The target is a bacterial protein containing a DUF4129 domain, and the sequence shown may be just one domain of it. The binder is a nanobody, numbered sequentially along its chain.

Target: MIRRYRRWRWWQAVGLAQLRIMAIEHWDPLNVYDSPKDAAVYDPYLERAGRMLRRGKGSDSLARYLGNVRTKAMHLDESETTDELFADRVVAWYSLEAPG

Starting nanobody: QVQLQESGGGLVQAGGSLRLSCAASGRTFSISAMGWFRQAPGKEREFVAAISLKTGYTNYADSVKGRFTISRDNAKNTVYLQMNSLKPEDTAVYYCAALSFEGPRSSSVYWGQGTQVTVSS

Co-folded model of the target and the binder:
Amino acid sequence: MIRRYRRWRWWQAVGLAQLRIMAIEHWDPLNVYDSPKDAAVYDPYLERAGRMLRRGKGSDSLARYLGNVRTKAMHLDESETTDELFADRVVAWYSLEAPG
Amino acid sequence: QVQLQESGGGLVQAGGSLRLSCAASGRTFSISAMGWFRQAPGKEREFVAAISLKTGYTNYADSVKGRFTISRDNAKNTVYLQMNSLKPEDTAVYYCAALSFEGPRSSSVYWGQGTQVTVSS
């Protein structure tokens, strides 16, 4: 209980902002890297990713979610390797940075 | 830009102890956290322990809580994993990882080569 609440408060203050940086740099399906004012465009999807991470979901689940975002929400072609590599990075990041 | 070197792995009997080390070199000033993951044959890589190099806060996987302790020496850019009360199920290749934010739009996760830990019954 306290750990999950602490992680949620950290997410609101720091975590989302860090994941946004990672998404723009390493995932970026809408190619908004050159437009910093659009940095929050992914936030709805990153918030759901955050909920999955807090629930202990792993890289495979996250990669499937990111693939659905790409193809179904954004109407883009599959990029399975990109989504898998980003999911692995995100899980490692969350494991390393989120408070215990 | 960051290199990680693990050491301290080996063969130990169940109930024994080992201490792993991971030294970071290169552009280490941007490392915010370091930690350990492990991968057993036929299994996915799993989180073991992490420490913030900024705050010293630690986090552990439930399976190792109370038996493993992560610590740091910021002067040497080194983290340690003290592994006590080892069990055969702790047998795995242990990987050091470092999280770095190198700029306002730049981040990296770096990995070591891994060190084998084998716990015999």

The site is mostly helical, taking in the target's Gln18 to His26 and Asp88 to Glu97, along with loop residues Tyr33 and Ala98 to Gly100. All structures and effects on binding here are computed, from a model's judgment of the interface, rather than measured. Each variant is built from the incumbent, the best design so far, and compared with it. Mutated residues are always the binder's, and the partners they touch are the target's.

What happens when A97G, F101I and S108V alter CDR3 together? Phe101 rests against Gln18 and Ile21, while Ala97 grazes Leu96 and Ser108 grazes Arg89. The calculation disfavors this variant and cannot place it reliably. Losing the aromatic ring is one possible cause.

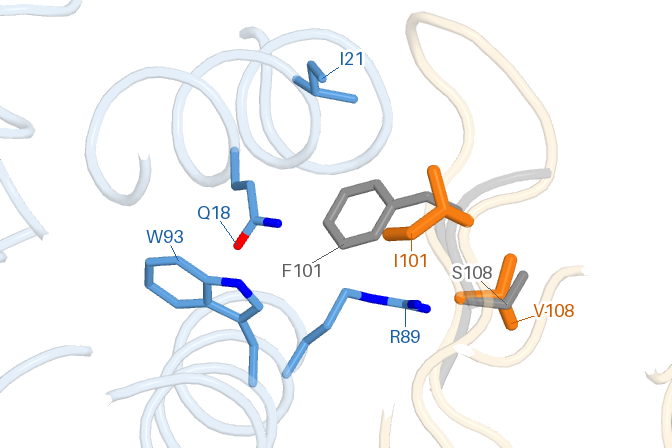
F101I and S108V, overlaid on the earlier pose near target Gln18, Ile21 and Arg89, with old side chains gray, new ones orange and target residues blue. In every panel, a dashed line is a polar contact in that particular model; the discussion ignores those that don't recur across predictions.

How does M34Q fare with N59D? Met34 brushes Leu96, and Asn59 in CDR2 lies against Gly100. The pair is disfavored, with no dependable pose. Both add polarity, but the contacts do not explain the result.

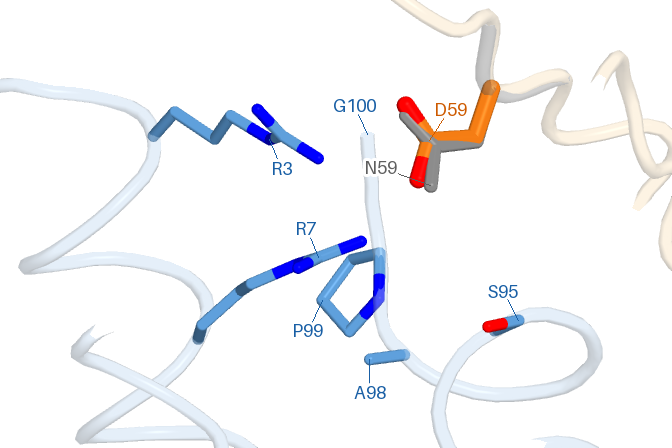
N59D, overlaid on the earlier pose near target Pro99 and Gly100.

Do the conservative mutations S32N and R105K matter? Ser32 hydrogen-bonds to Glu97, and Arg105 lies against the target's Tyr33 while bonding to its backbone. The variant is disfavored, and its placement is uncertain. Lysine keeps the charge but lacks arginine's flat guanidinium group, which may matter here.

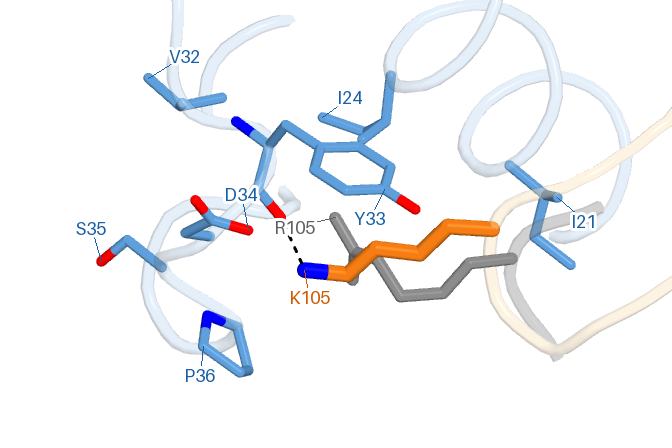
R105K beside target Tyr33.

What about enlarging two side chains with A97L and F101Y? Ala97 only skims Leu96, and Phe101 meets Gln18 and Ile21. The calculation disfavors them and settles on no clear arrangement. Leucine may need more room than position 97 offers.

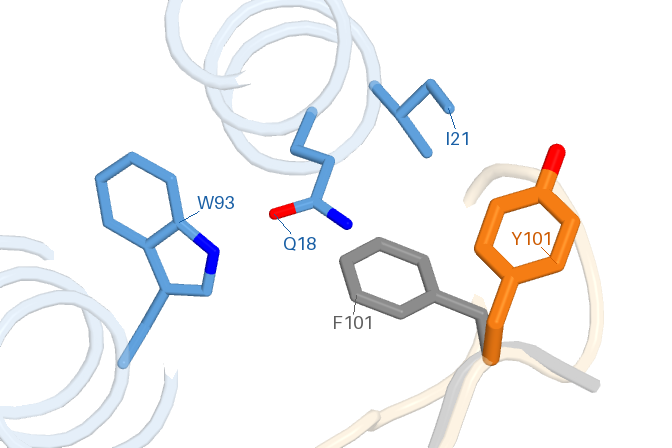
F101Y, overlaid on the earlier pose near target Gln18 and Ile21.

How does the interface respond to A33V, R105E and V109I? The binder's Ala33 contacts Leu96, Arg105 holds the target's Tyr33, and Val109 lightly meets Arg89 and Ala92. This combination is disfavored and yields no trustworthy pose. Glutamate cannot donate arginine's hydrogen bond, a plausible contributor.

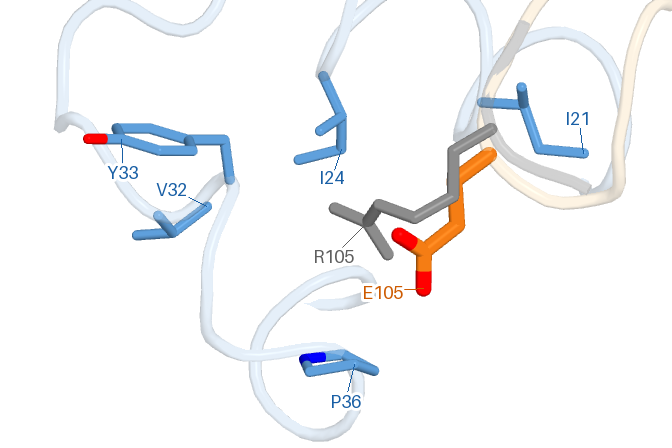
R105E beside target Tyr33.

What do two acids, G35D and L99E, bring? Gly35 grazes Leu96, and Leu99 sits against Trp93 and Glu97. The variant is disfavored, its position unresolved. Negative charges probably suit neither this greasy patch nor the neighboring Glu97.

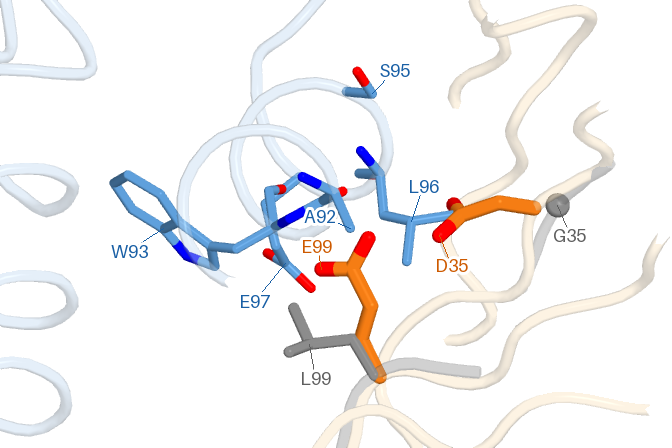
L99E and G35D, overlaid on the earlier pose near target Trp93, Leu96 and Glu97.

What if F101Y is paired with S107L? Phe101 touches Gln18 and Ile21, while Ser107 bonds to Glu25 by its side chain and to Glu25 and His26 by its backbone. The calculation strongly favors this variant, which becomes the incumbent. Tyr101 hydrogen-bonds to Gln18, and Leu107 keeps the backbone bonds while covering Gln18 and Met22. Elsewhere, the binder's Val109 settles against target Arg89 and Trp93, and its Glu44 bonds to the backbone of target Ser59. Added nonpolar contact likely helps, though neither mutation can claim sole credit. Tyrosine's tolerance here also casts suspicion on A97L in the earlier pairing.

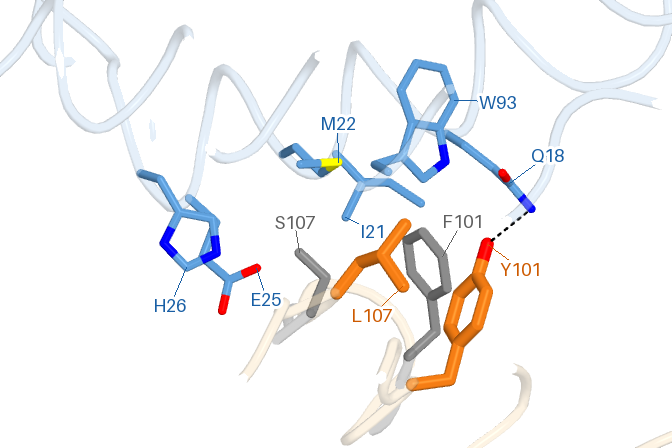
S107L and F101Y near target Gln18, Met22, Glu25 and His26.

Where do Y101L and S106K lead? Tyr101 bonds to Gln18, and Ser106 to Glu25. They are heavily disfavored. Leu101 only skims Gln18 and Glu97, and Lys106 only skims Ile21 and Glu25. Losing both hydrogen bonds probably hurts, and lysine forms no salt bridge in exchange.

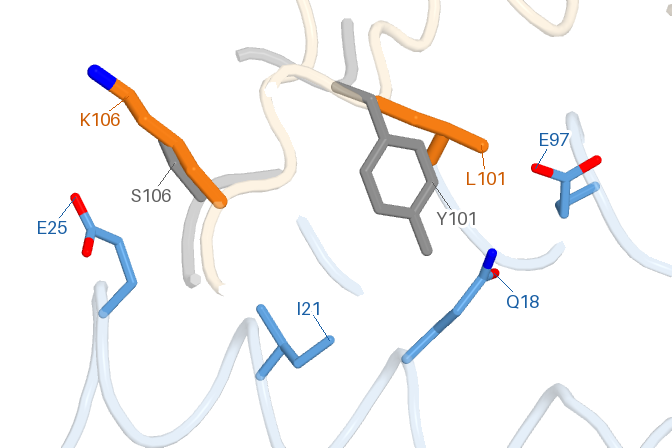
Y101L and S106K near target Gln18 and Glu25.

How much difference do G35A and L107I make? Gly35 is at the edge of Leu96, and Leu107 covers Gln18 and Met22, its backbone bonded to Glu25 and His26. The variant is strongly disfavored, without a reliable pose. Isoleucine's branching might disturb those backbone bonds, or position 35 may lack room for a methyl.

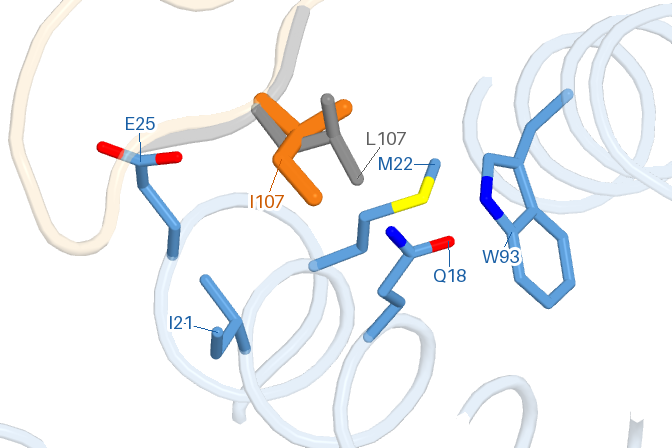
L107I near target Gln18, Met22 and Glu25.

What follows from Y57F, R105Y and V109P? Tyr57 has no lasting partner, Arg105 holds Tyr33, and Val109 contacts Arg89 and Trp93. The calculation sharply disfavors the trio and leaves its docking uncertain. Arginine's loss or proline's backbone constraint could be responsible.

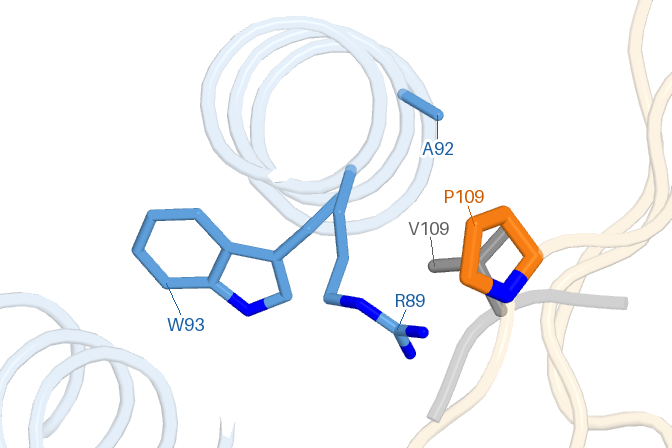
V109P near target Arg89 and Trp93.

And A98F with Y101L and V109Q? Ala98 brushes Leu96, Tyr101 bonds to Gln18, and Val109 leans on Arg89 and Trp93. This variant is also heavily disfavored, with no convincing placement. Crowding at 98 may compound the loss of a ring and a nonpolar contact.

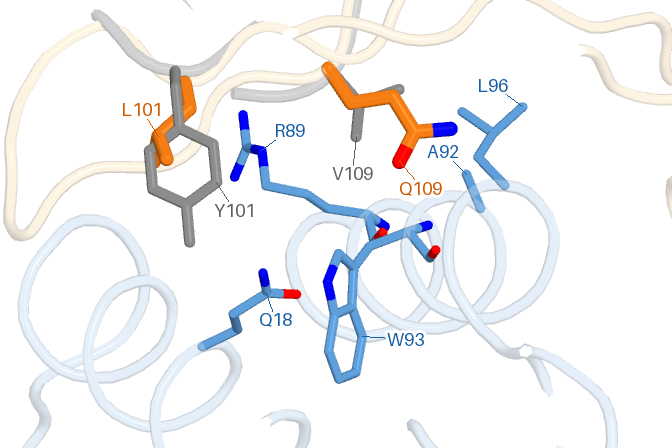
Y101L and V109Q, overlaid on the earlier pose near target Gln18, Arg89 and Trp93.

What does moving the tyrosine, through Y101T and V109Y, do? The old residues engage Gln18 and the Arg89 and Trp93 pair, respectively. The exchange is strongly disfavored, and no firm pose emerges. Threonine may be too short for Gln18, and tyrosine too bulky for valine's place.

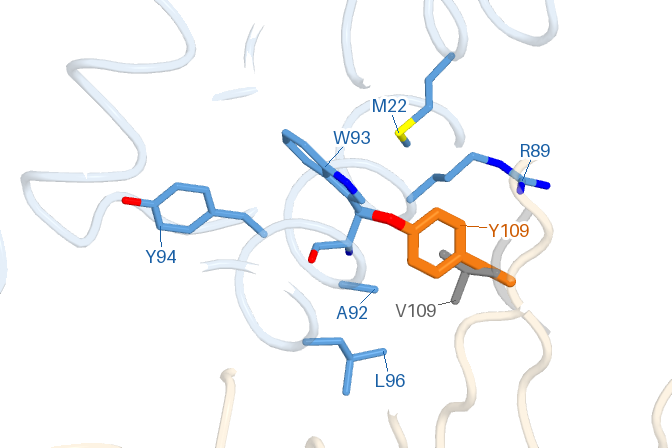
V109Y near target Arg89, Ala92 and Trp93.

How do the consecutive mutations R105K, S106L and L107F play out? Arg105 bonds to Tyr33, Ser106 to Glu25, and Leu107's backbone to Glu25 and His26. The calculation disfavors them by a wide margin and cannot locate the binder with confidence. This stretch probably depends on closely fitted hydrogen bonds.

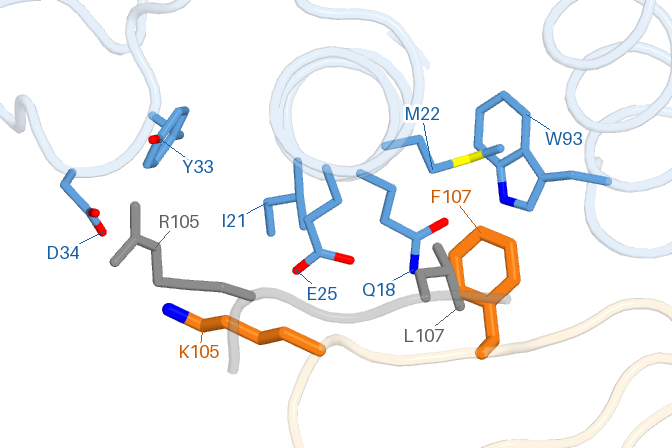
L107F and R105K near target Met22, Glu25 and Tyr33.

What comes of S52K, Y101F and L107A? Ser52 in CDR2 has no regular partner, Tyr101 bonds to Gln18, and Leu107 covers Gln18 and Met22. The variant is favored and becomes the incumbent. Lys52 lies along Glu97 and bonds to its backbone, Phe101 still touches Gln18, and Ala107 keeps the backbone bonds to Glu25 and His26. The new lysine contact plausibly drives the gain, although it is not tested alone. Neither tyrosine's hydroxyl nor leucine's bulk appears essential.

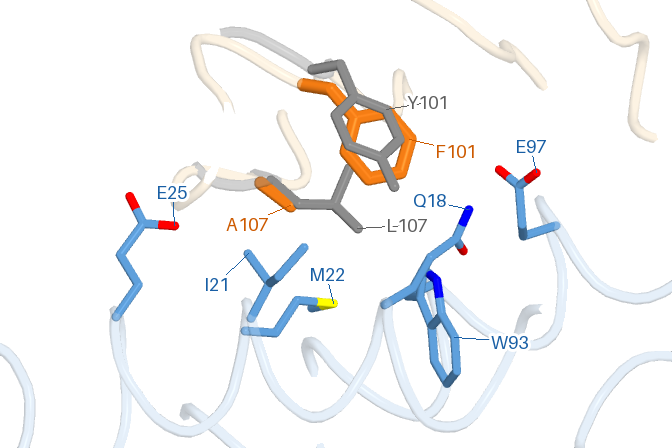
L107A and Y101F near target Gln18, Met22 and Glu25.

What is the effect of K52N, L99Y and A107H? Lys52 holds Glu97, Leu99 meets Trp93 and Glu97, and Ala107 bonds through its backbone to Glu25 and His26. The calculation disfavors this variant. Tyr99 adds Gln18, and His107 reaches Gln18, Ile21 and Met22, but Asn52 scarcely meets Glu97. The extra contact may not repay the lost lysine bond.

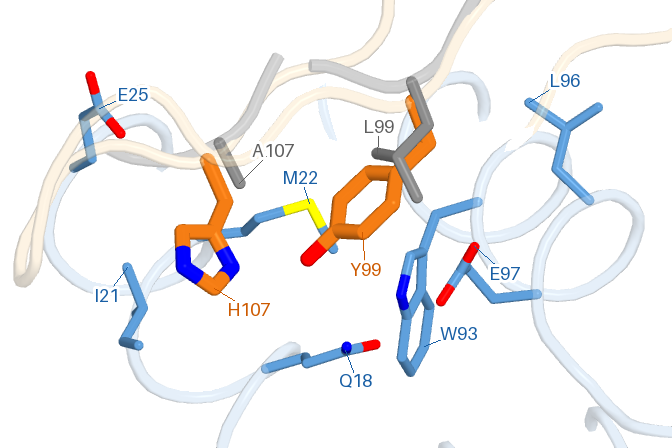
A107H and L99Y near target Gln18, Ile21, Met22 and Trp93.

How do N59R and F101I compare? Asn59 touches Gly100, and Phe101 touches Gln18. They are strongly disfavored. Arg59 bonds to Ser95's backbone but approaches the like-charged Arg7, and Ile101 only grazes Gln18 and Glu97. The binder's Asp62 also loses its salt bridge to target Arg3. Repulsion and the missing ring may both contribute.

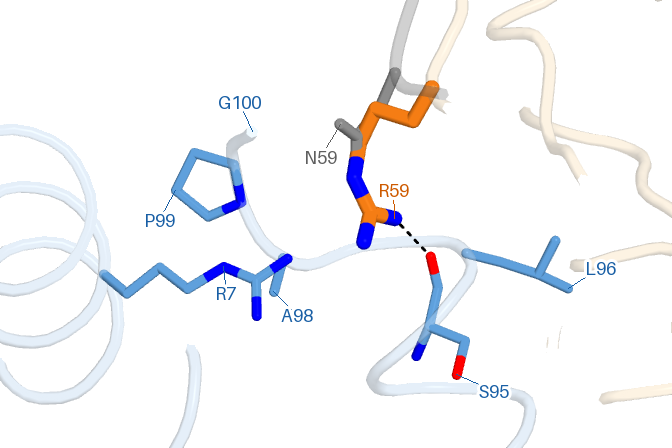
N59R near target Arg7, Ser95 and Gly100.

What about S32G, G35S and R105Y? Ser32 now just brushes Glu97, Gly35 brushes Leu96, and Arg105 holds Tyr33. The variant is heavily disfavored and cannot be placed securely. As with every replacement at 35 or 105, the pose becomes uncertain, suggesting that one or both are sensitive.

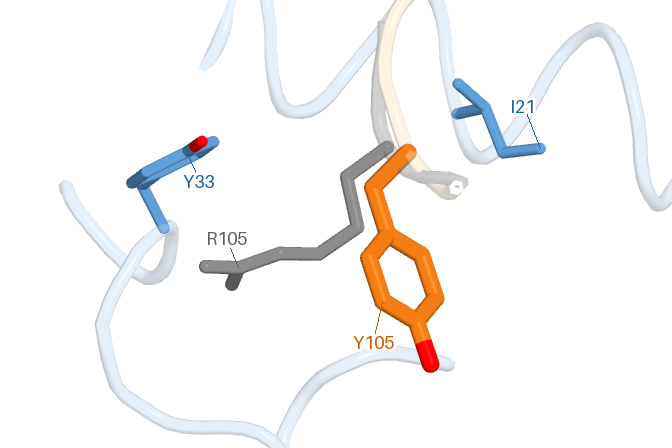
R105Y, overlaid on the earlier pose near target Ile21 and Tyr33.

What if S32G accompanies L99Y and S106T instead? Ser32 skims Glu97, Leu99 contacts Trp93 and Glu97, and Ser106 bonds to Glu25. The calculation strongly disfavors the set. Gly32 and Tyr99 keep those partners, but Thr106 loses the hydrogen bond, and the binder's Phe101 shifts from target Gln18 to Ile21. Threonine's methyl may spoil a close fit.

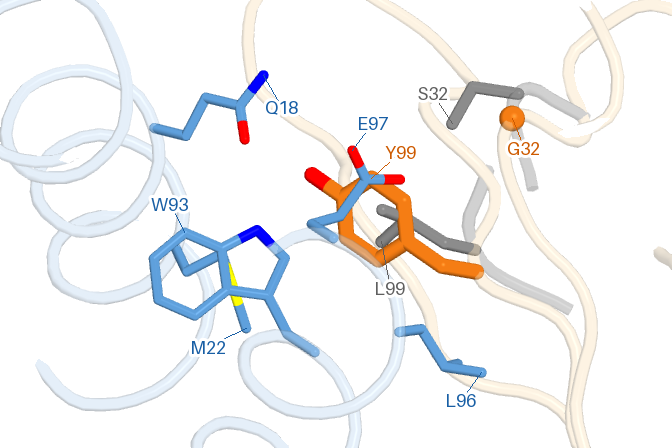
L99Y and S32G near target Trp93 and Glu97.

How does the design take A33G, N59K and L99I? The binder's Ala33 grazes Leu96 and Glu97, Asn59 meets Gly100, and Leu99 meets Trp93 and Glu97. The variant is strongly disfavored. Gly33 has no lasting contact, Ile99 adds Leu96, and Lys59 bonds to the backbones of Tyr94, Ser95 and Ala98. However, the binder's Arg105 releases target Tyr33, and its Ala107 loses the bond to target Glu25. The local gains seem to come at CDR3's expense.

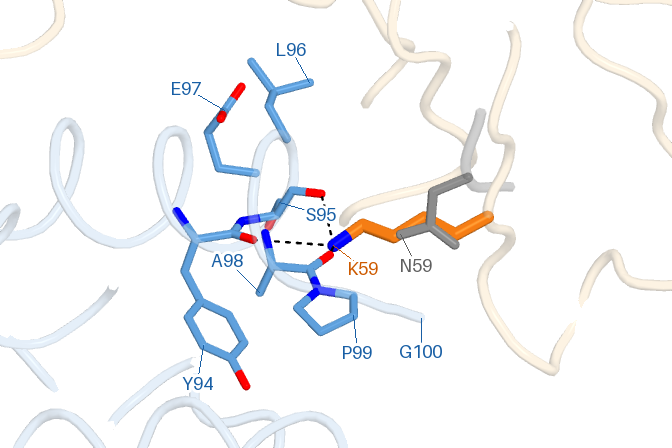
N59K near target Tyr94, Ser95 and Ala98.

The best design overall is the incumbent produced by S52K, Y101F and L107A. It differs from the start only by S52K and S107A, is strongly favored over it by the calculation, and has a confidently predicted interface.

Final nanobody: QVQLQESGGGLVQAGGSLRLSCAASGRTFSISAMGWFRQAPGKEREFVAAIKLKTGYTNYADSVKGRFTISRDNAKNTVYLQMNSLKPEDTAVYYCAALSFEGPRSASVYWGQGTQVTVSS

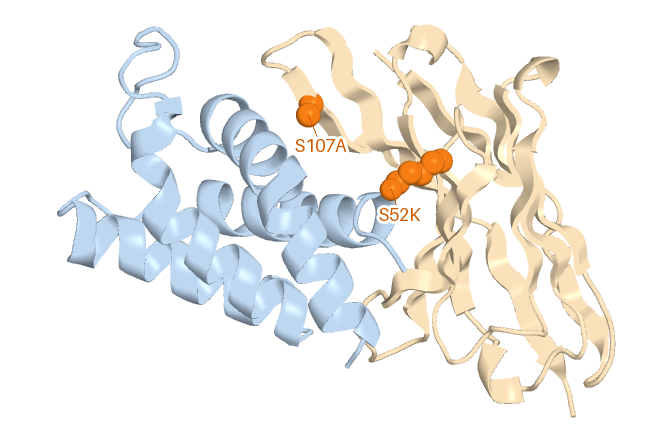
The final complex, with the target pale blue, the binder pale orange and side chains that differ from the start as orange spheres.

The predictions favor a binder that lays nonpolar side chains along the target's Ala92 to Leu96, using framework Phe37, Phe47 and Trp111 plus Ala50 in CDR2. Leu99 and Val109 flank target Trp93, Lys52 reaches the backbone of target Glu97, and Asp62 pairs with target Arg3. In CDR3, they favor an aromatic ring at 101 against target Gln18, arginine at 105 against target Tyr33, and serine at 106 bonded to target Glu25. Position 107 supplies backbone bonds to target Glu25 and His26, with alanine or leucine both accommodated.

Since mutations always come in groups, the cautions are inferences. The predictions argue against acids near target Trp93 and Glu97, long basic side chains at binder position 59, nonaromatic residues at 101, and replacing the binder's Gly35, Arg105, Ser106 or Val109. Above all, they discourage adding contacts at the cost of CDR3's hydrogen bonds to target Glu25 and Tyr33.